# Designing an antibody interface against a winged helix protein

The target, a winged helix DNA-binding protein from Solirubrobacter: MAIEAILRAGRAAIDELHRRLAERGHPDVRPAHGYAFQAIGADGTTASALGERLNVTKQAAGQMVDELTRLGYVTREPDPADGRRRLVQLTPRGVDCLRASADVFEEIVAEWRARGDDVDAAVAALTGLTDLYGGALRPIW

The starting antibody Fv: VH: EVQLQQSGPELVKPGASVKISCKASGYISDFSPAHWVKQSHGKSLEWVGYTRAAFGQTGYNQKFKSKATLTLDNSSRTAYMELRSLTSEDSAVYYCVRLVGFFRRFAKLYWGQGTTLTVSS VL: DIKMTQSPSSMYASLGERVTITCKASQGIYEALSWFQQKPGKSPKTLIYRSDRLMDGVPSRFSGSGSGQDYSLTISSLEYEDMGIYYCLQSFKRRLTFGAGTKLELK

The predicted pose of the binder on its target:
Amino acid sequence: MAIEAILRAGRAAIDELHRRLAERGHPDVRPAHGYAFQAIGADGTTASALGERLNVTKQAAGQMVDELTRLGYVTREPDPADGRRRLVQLTPRGVDCLRASADVFEEIVAEWRARGDDVDAAVAALTGLTDLYGGALRPIW
Amino acid sequence: EVQLQQSGPELVKPGASVKISCKASGYISDFSPAHWVKQSHGKSLEWVGYTRAAFGQTGYNQKFKSKATLTLDNSSRTAYMELRSLTSEDSAVYYCVRLVGFFRRFAKLYWGQGTTLTVSS
Amino acid sequence: DIKMTQSPSSMYASLGERVTITCKASQGIYEALSWFQQKPGKSPKTLIYRSDRLMDGVPSRFSGSGSGQDYSLTISSLEYEDMGIYYCLQSFKRRLTFGAGTKLELK
């Protein structure tokens, strides 16, 4: 019961995030895209470095960049510091998507608290579980 | 609420090295960078650099590139800054700063209590 | 680097007075701006994050506003404990940059 509840809650939160992002002008964003936006950041990165950060092949990273470019979330621009390099950078739409995502997470947590649930106790218990086994957040949401 | 606990004050001689720690209480997202800030006498604030667990990223202010080494032990939620080849110009209060949240640039920002470094001949 | 131009550099104000401090970024920063206070001999304390969100435990007399390049911090009714130096900080890019500070003194 406990492990199933954790998995269902995580999925429910991520599904609700994307449902609300769609309402806010981001209907084509998938969970993997959100992780990519975080890896690209405001300073940008090369497609090769993006592949390393996402733990995918250079080819797969390139395909994701092409898709995000078509959707208007990123561009490839010459690196001002090294004209031989192309930097993948977030467009204003990409930054807006990250900003909207932060808003939605705050809303979801506020709605959870409004039920009367002790969210802080839940987070503490989940932290205790992760402290037992360690691990890093992986990009599958 | 996150609390950042830094290691205690250091009094060292020129040429030595020192390693300052910053431990975070509670849950810390892998996306939460640990920044280091130097505050010299006269109250100017200088960004030293940052590190974070997500993506294995570390970045430095060019001024501090040869002076500082930043590391992060994510399992203990402890960030470290090592300062080398110390001179009297390195005497300052050093703060760790964390942007605590999944969407780091929009997240709450917390300060450690500071670590006073005095480099004295 | 994103330059943060903060004004005024210092000011005197009376108890109960409304105080406003401004900060201008050299480019848009999408509300990734924090305000913090530092008292002599003390560590900094964040008051506002994300332009207009209060940190827990910060009195409601503090408020923030702004977008794009222009941001402000307002204290609606100054209290004795509000004396100190106030700074803005942008977190939009990896490198944090800071305003030069505003020293707020009791008149």

Binder residues carry the prefix HC (heavy chain) or LC (light chain), and unprefixed residues belong to the target. Numbering runs sequentially along each chain, not by an antibody scheme.

The site is largely helical. HC CDR-H3 lies against a mostly nonpolar patch of Leu98, Ala102 and Phe105, while other HC loops cover Tyr35 and Gln38. The LC meets Val95, a loop bearing Ala42 and Asp43, and the charged Arg99, Asp103 and Glu106.

All structures and outcomes here come from computation, not from experiment. Each candidate is compared with the working design, the best one so far.

## 1. HC R52Y and LC R94T

HC Arg52 only grazes Gln38. LC Arg94 forms a salt bridge with Asp43 but sits near the like charge of Arg53. Set against the starting design, this candidate has superior predicted binding and becomes the working design.

HC Tyr52 makes no lasting contact, while LC Thr94 hydrogen-bonds to Asp43. HC Arg104 and LC Lys93 gain hydrogen bonds to the backbones of Gln38 and Ala42, respectively. Relief of repulsion from Arg53 may help, but neither substitution can be credited alone.

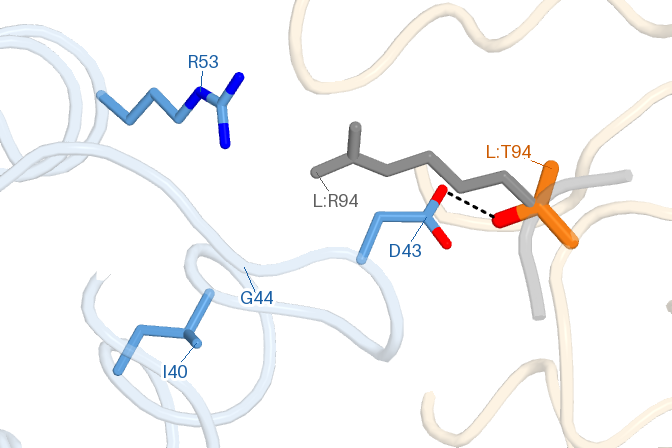
LC R94T beside Asp43 and Arg53, with the old side chain gray, the new one orange and target residues blue. Each close-up shows one of several predicted models, with close polar atoms joined by dashes; the description keeps to bonds found in a majority of the models.

## 2. HC F31G and HC F103I

HC Phe31 packs against Gln38 and Leu137, and HC Phe103 against Leu98, Ser101, Ala102 and Phe105. The model estimates that the pair leaves binding essentially unchanged, so the working design stays.

HC Gly31 loses touch with the target, and HC Ile103 keeps all but Phe105. HC Arg104 engages Gln38 more fully, while HC Phe106 leaves Ala102. Either both rings are dispensable or gains offset losses.

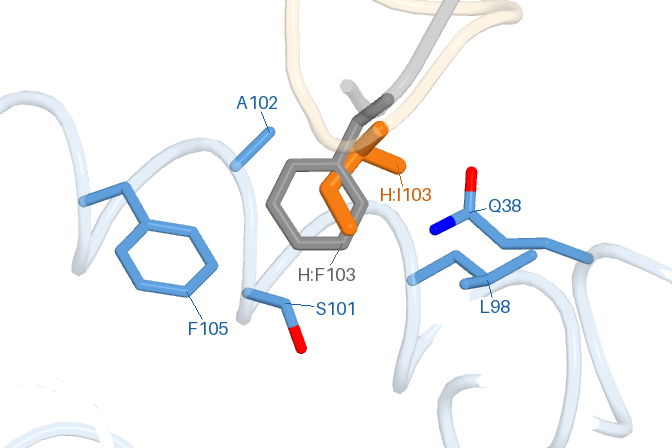
HC F103I among Gln38, Leu98, Ser101, Ala102 and Phe105.

## 3. HC F103R and LC Y49F

HC Phe103 occupies the patch around Leu98, and the framework residue LC Tyr49 hydrogen-bonds to Glu106. For this candidate, predicted binding strength shrinks sharply, and it is discarded.

The model cannot place the antibody reliably, so no new contacts can be read. Burying a charge in a nonpolar patch is a plausible cause, though removing the tyrosine hydroxyl may contribute.

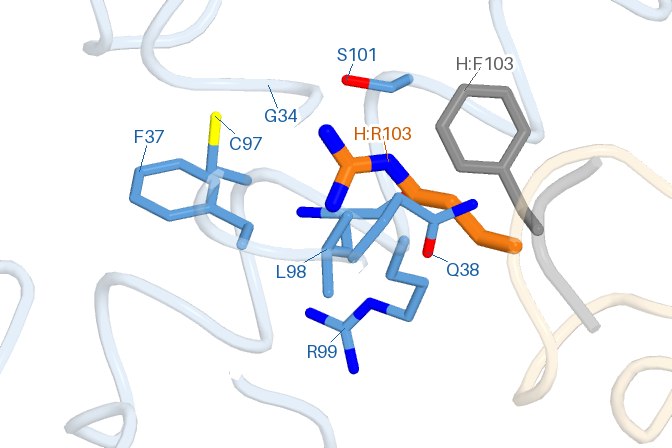
HC F103R laid onto the working design's pose, near Phe37, Gln38, Leu98 and Ser101.

## 4. HC F31G and HC F102P

HC Phe31 rests on Gln38 and Leu137. HC Phe102 packs against those and Phe105, and its backbone hydrogen-bonds to Gln38. Against the working design, modelled binding is inferior, and the pair is dropped.

HC Pro102 keeps the hydrogen bond and Phe105, but neither new residue packs on Gln38 or Leu137, although HC Phe103 now reaches Gln38. Since HC F31G was tolerated in candidate 2, suspicion falls on the proline, or on losing both rings together.

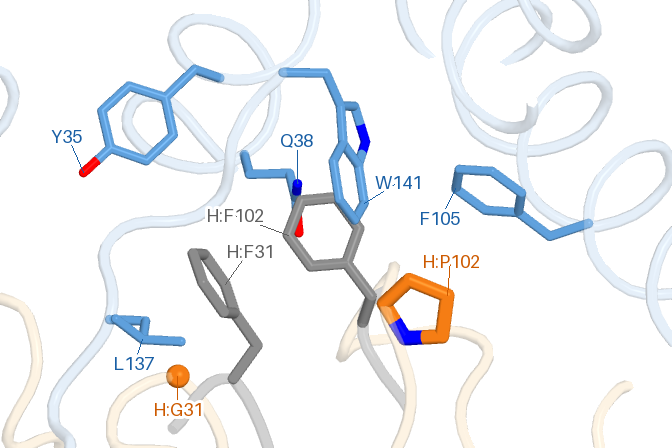
HC F102P and HC F31G near Tyr35, Gln38, Phe105 and Leu137.

## 5. HC F103V and HC R104I

HC Phe103 contacts Leu98, Ser101, Ala102 and Phe105, while HC Arg104 hydrogen-bonds to the Gln38 backbone. The model estimates that these substitutions boost binding, and both enter the working design.

HC Val103 retains all but Phe105, HC Ile104 only brushes Gln38, and HC Phe106 leaves Ala102. These losses do not explain the gain. Branched nonpolar residues may suit the loop's shape or cost less to bury than arginine, but their effects are not separated.

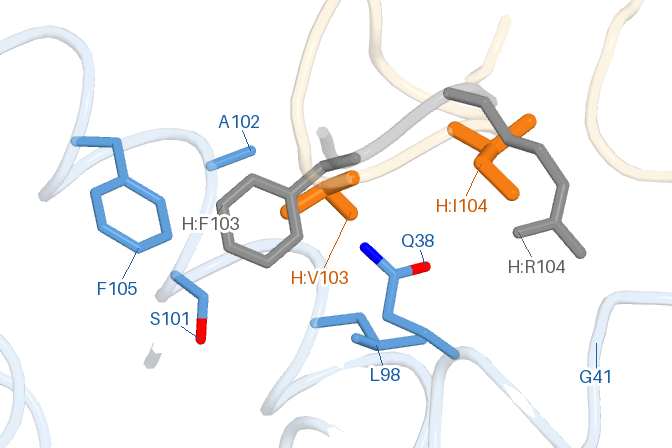
HC F103V and HC R104I near Gln38, Leu98, Ser101, Ala102 and Phe105.

## 6. HC L109I

HC Leu109, in CDR-H3, has no stable target contact. With isoleucine there, predicted binding strength persists, and the working design keeps leucine.

HC Ile109 is equally uninvolved, though HC Phe55 slips off Tyr35. Exchanging isomers away from the target probably matters little.

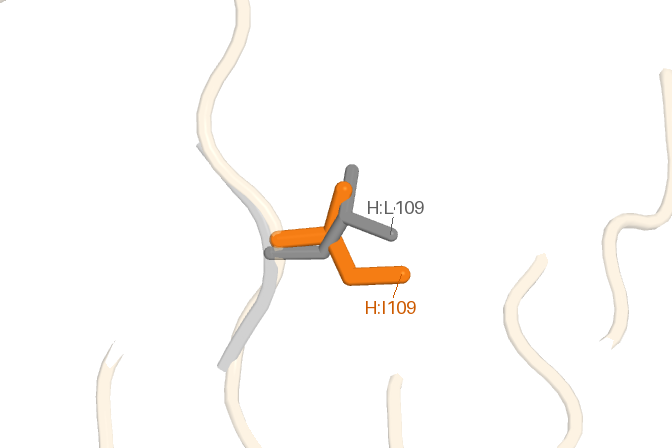
HC L109I, with no target residue near enough to draw.

## 7. HC R105L

HC Arg105 hydrogen-bonds to the Gly41 backbone and packs against Ala42. Compared with the working design, the leucine candidate shows superior predicted binding and replaces it.

HC Leu105 only lightly touches Ala42 and Leu98, but HC Phe106 regains Ala102 and LC Phe92 packs on Ala42. Meanwhile LC Tyr49 loses Glu106, and LC Arg50 leaves Ala102 and Glu106 and approaches Arg99. This lone substitution earns the credit, perhaps because an uncharged side chain lets its neighbors settle onto nonpolar surface.

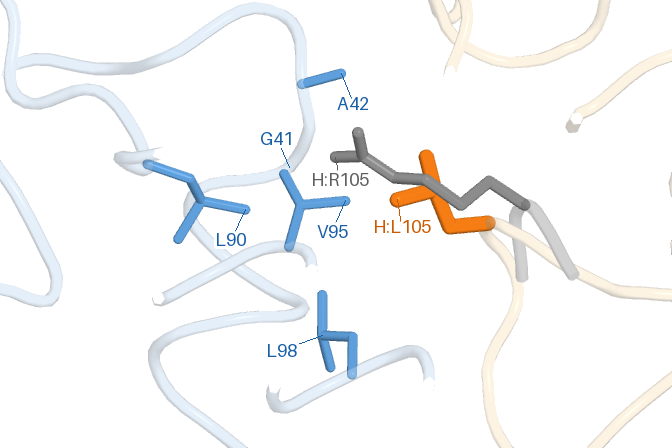
HC R105L near Gly41, Ala42, Val95 and Leu98.

## 8. LC D52S

LC Asp52, in CDR-L2, does not engage the target. The model estimates no real change in binding, so serine is not adopted.

LC Ser52 makes no contact either, and HC Phe31 loses Gln38. The removed charge probably lies too far away to count.

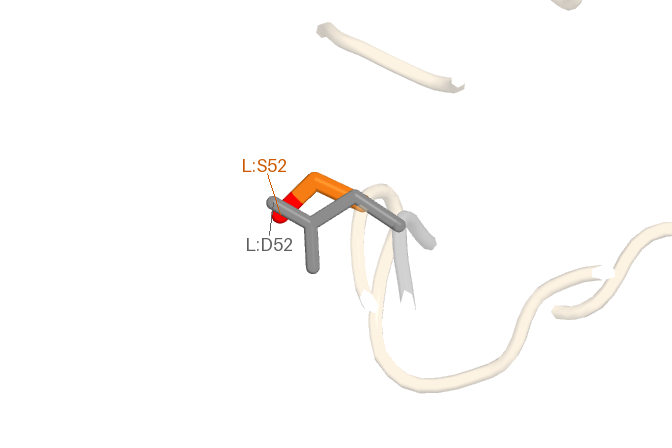
LC D52S, with no target residue within drawing range.

## 9. HC P33T

HC Pro33, in CDR-H1, also lacks a steady contact. For the threonine candidate, computed binding strength holds level, and the working design stands.

HC Thr33 stays clear of the target, suggesting that the loop can do without proline's rigidity.

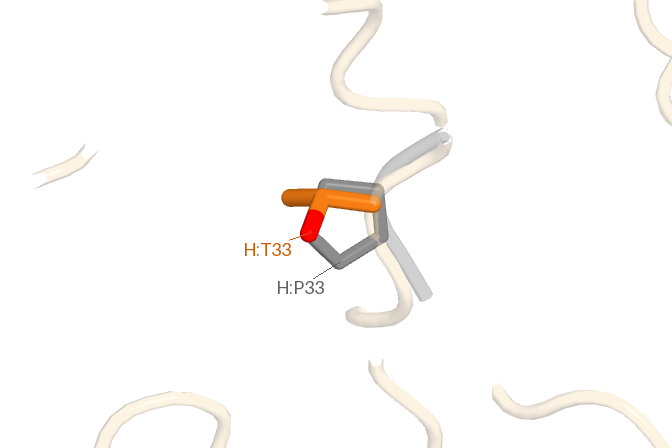
HC P33T, with no target residue close enough to show.

## 10. HC F31G and LC E31D

HC Phe31 now packs against Tyr35 and Gln38, and LC Glu31 forms a salt bridge with Arg99. Predicted binding is indistinguishable from that of the working design, which is retained.

HC Gly31 merely skims Leu137. LC Asp31 keeps the bridge and packs against Arg99, LC Arg50 recovers Glu106, and HC Phe106 loses Ala102. Either acid appears to serve, and the ring again seems expendable.

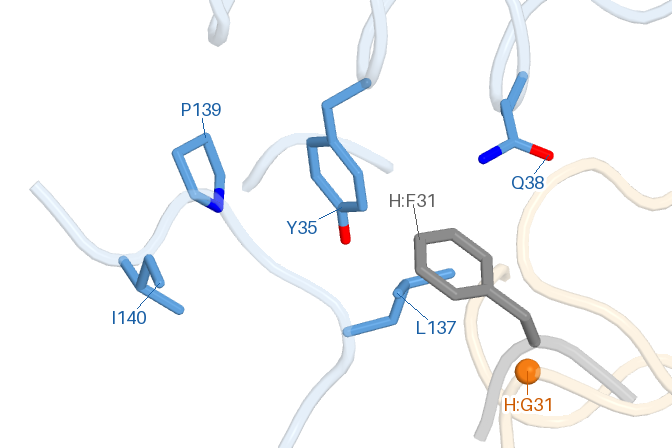
HC F31G near Tyr35, Gln38 and Leu137.

## 11. LC T94H

LC Thr94 hydrogen-bonds to Asp43 through both backbone and side chain. The model estimates that histidine leaves binding about the same, so threonine stays.

LC His94 preserves these bonds and adds packing on Asp43, but LC Lys93 loses its hold on Ala42. The changes may cancel.

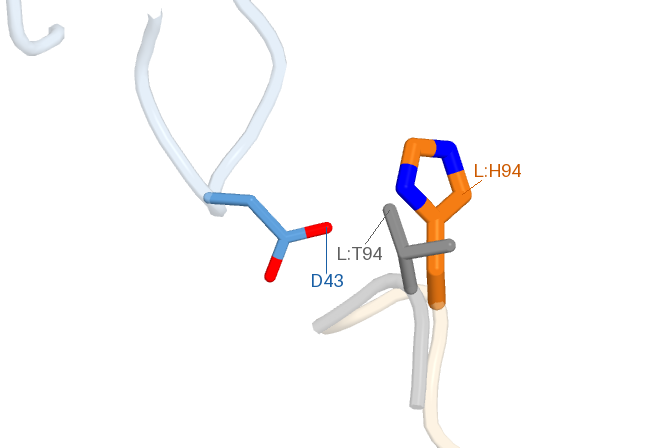
LC T94H beside Asp43.

## 12. LC Y30V and LC R50K

LC Tyr30 packs against Val95. LC Arg50 forms a salt bridge with Asp103 while lying near the positive Arg99. Predicted binding strength shrinks for this candidate, and it is set aside.

LC Val30 still touches Val95, and LC Lys50 keeps the bridge without crowding Arg99, so the contacts give no clear explanation. Valine may cover less surface, or lysine may pair less effectively than arginine.

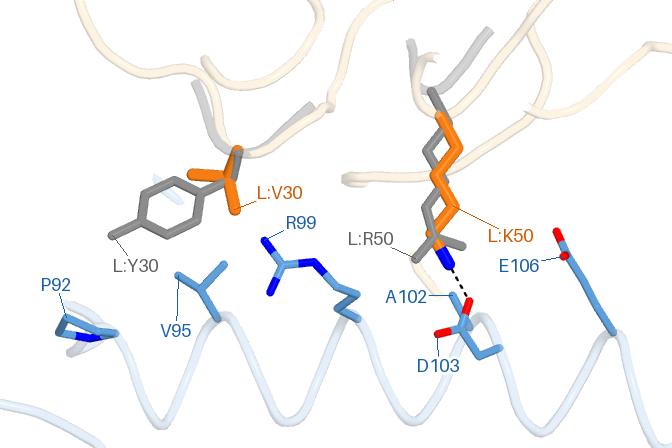
LC R50K and LC Y30V near Val95, Arg99, Asp103 and Glu106.

## 13. HC Y27F and LC T94I

HC Tyr27 packs against Val123 and Thr127, while LC Thr94 hydrogen-bonds to Asp43. Set against the working design, this pair is indistinguishable in modelled binding and is not carried forward.

HC Phe27 keeps only Val123. LC Ile94 trades the side-chain hydrogen bond for packing but retains the backbone bond, and LC Lys93 loses its bond to Ala42. Threonine, histidine and isoleucine all seem acceptable here, perhaps because the backbone does the anchoring.

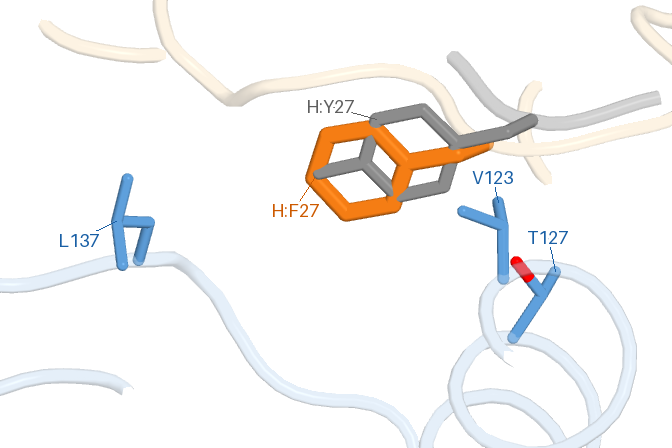
HC Y27F near Val123, Thr127 and Leu137.

## 14. HC F102Y and LC Y30W

HC Phe102 packs against Phe105 and bonds through its backbone to Gln38, while LC Tyr30 rests on Val95. The model estimates that binding hardly moves, and the working design remains.

HC Tyr102 reproduces the old contacts. LC Trp30 spreads across Pro92, Val95, Asp96 and Arg99, but HC Phe31 loses Gln38 and LC Lys93 its bond to Ala42. Both positions seem to accept another aromatic, though broader contact brings no net gain.

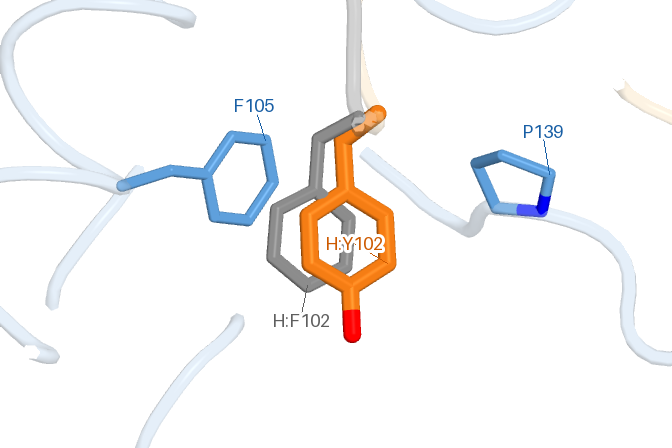
HC F102Y beside Phe105 and Pro139.

## 15. HC F106D

HC Phe106 packs against Leu98, Arg99 and Ala102. With aspartate there, expected binding strength falls, and the substitution is rejected.

HC Asp106 retains only Ala102 and lies near the negative Glu106, forming no salt bridge with Arg99. Lost packing and charge repulsion are the likely causes.

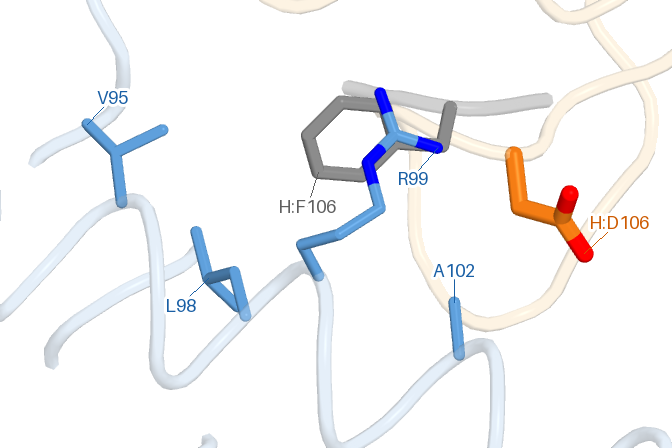
HC F106D near Val95, Leu98, Arg99 and Ala102.

## What the target asks of a binder

Candidate 7 is the best overall, combining HC R52Y, F103V, R104I and R105L with LC R94T. Its interface is modelled with confidence, and its predicted binding far exceeds the starting design's.

Its sequence: VH: EVQLQQSGPELVKPGASVKISCKASGYISDFSPAHWVKQSHGKSLEWVGYTYAAFGQTGYNQKFKSKATLTLDNSSRTAYMELRSLTSEDSAVYYCVRLVGFVILFAKLYWGQGTTLTVSS VL: DIKMTQSPSSMYASLGERVTITCKASQGIYEALSWFQQKPGKSPKTLIYRSDRLMDGVPSRFSGSGSGQDYSLTISSLEYEDMGIYYCLQSFKTRLTFGAGTKLELK

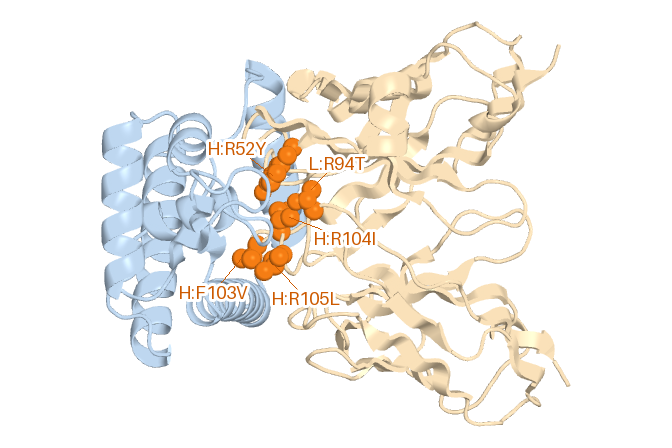
The final complex, with the target pale blue, the binder pale orange and side chains that differ from the start as orange spheres.

The predictions favor a nonpolar CDR-H3 against Leu98, Ala102 and Phe105: an aromatic at HC 102, a hydrophobic residue as small as valine at HC 103, isoleucine at HC 104, leucine at HC 105 and phenylalanine at HC 106. The single substitutions at HC 105 and HC 106 give the clearest evidence.

Around this core, the favored design pairs an acid at LC 31 with Arg99, LC Arg50 with Asp103, and LC Arg53 with Asp103 and Glu106. An aromatic at LC 30 covers Val95, and an uncharged residue at LC 94 meets Asp43. HC Phe55 on Tyr35 and Gln38, and HC Arg77 paired with Asp131, also contribute contacts but are never varied.

Above all, the predictions argue against placing charge on the nonpolar patch. Proline at HC 102, and valine at LC 30 with lysine at LC 50, also warrant caution, though the evidence comes only from paired substitutions.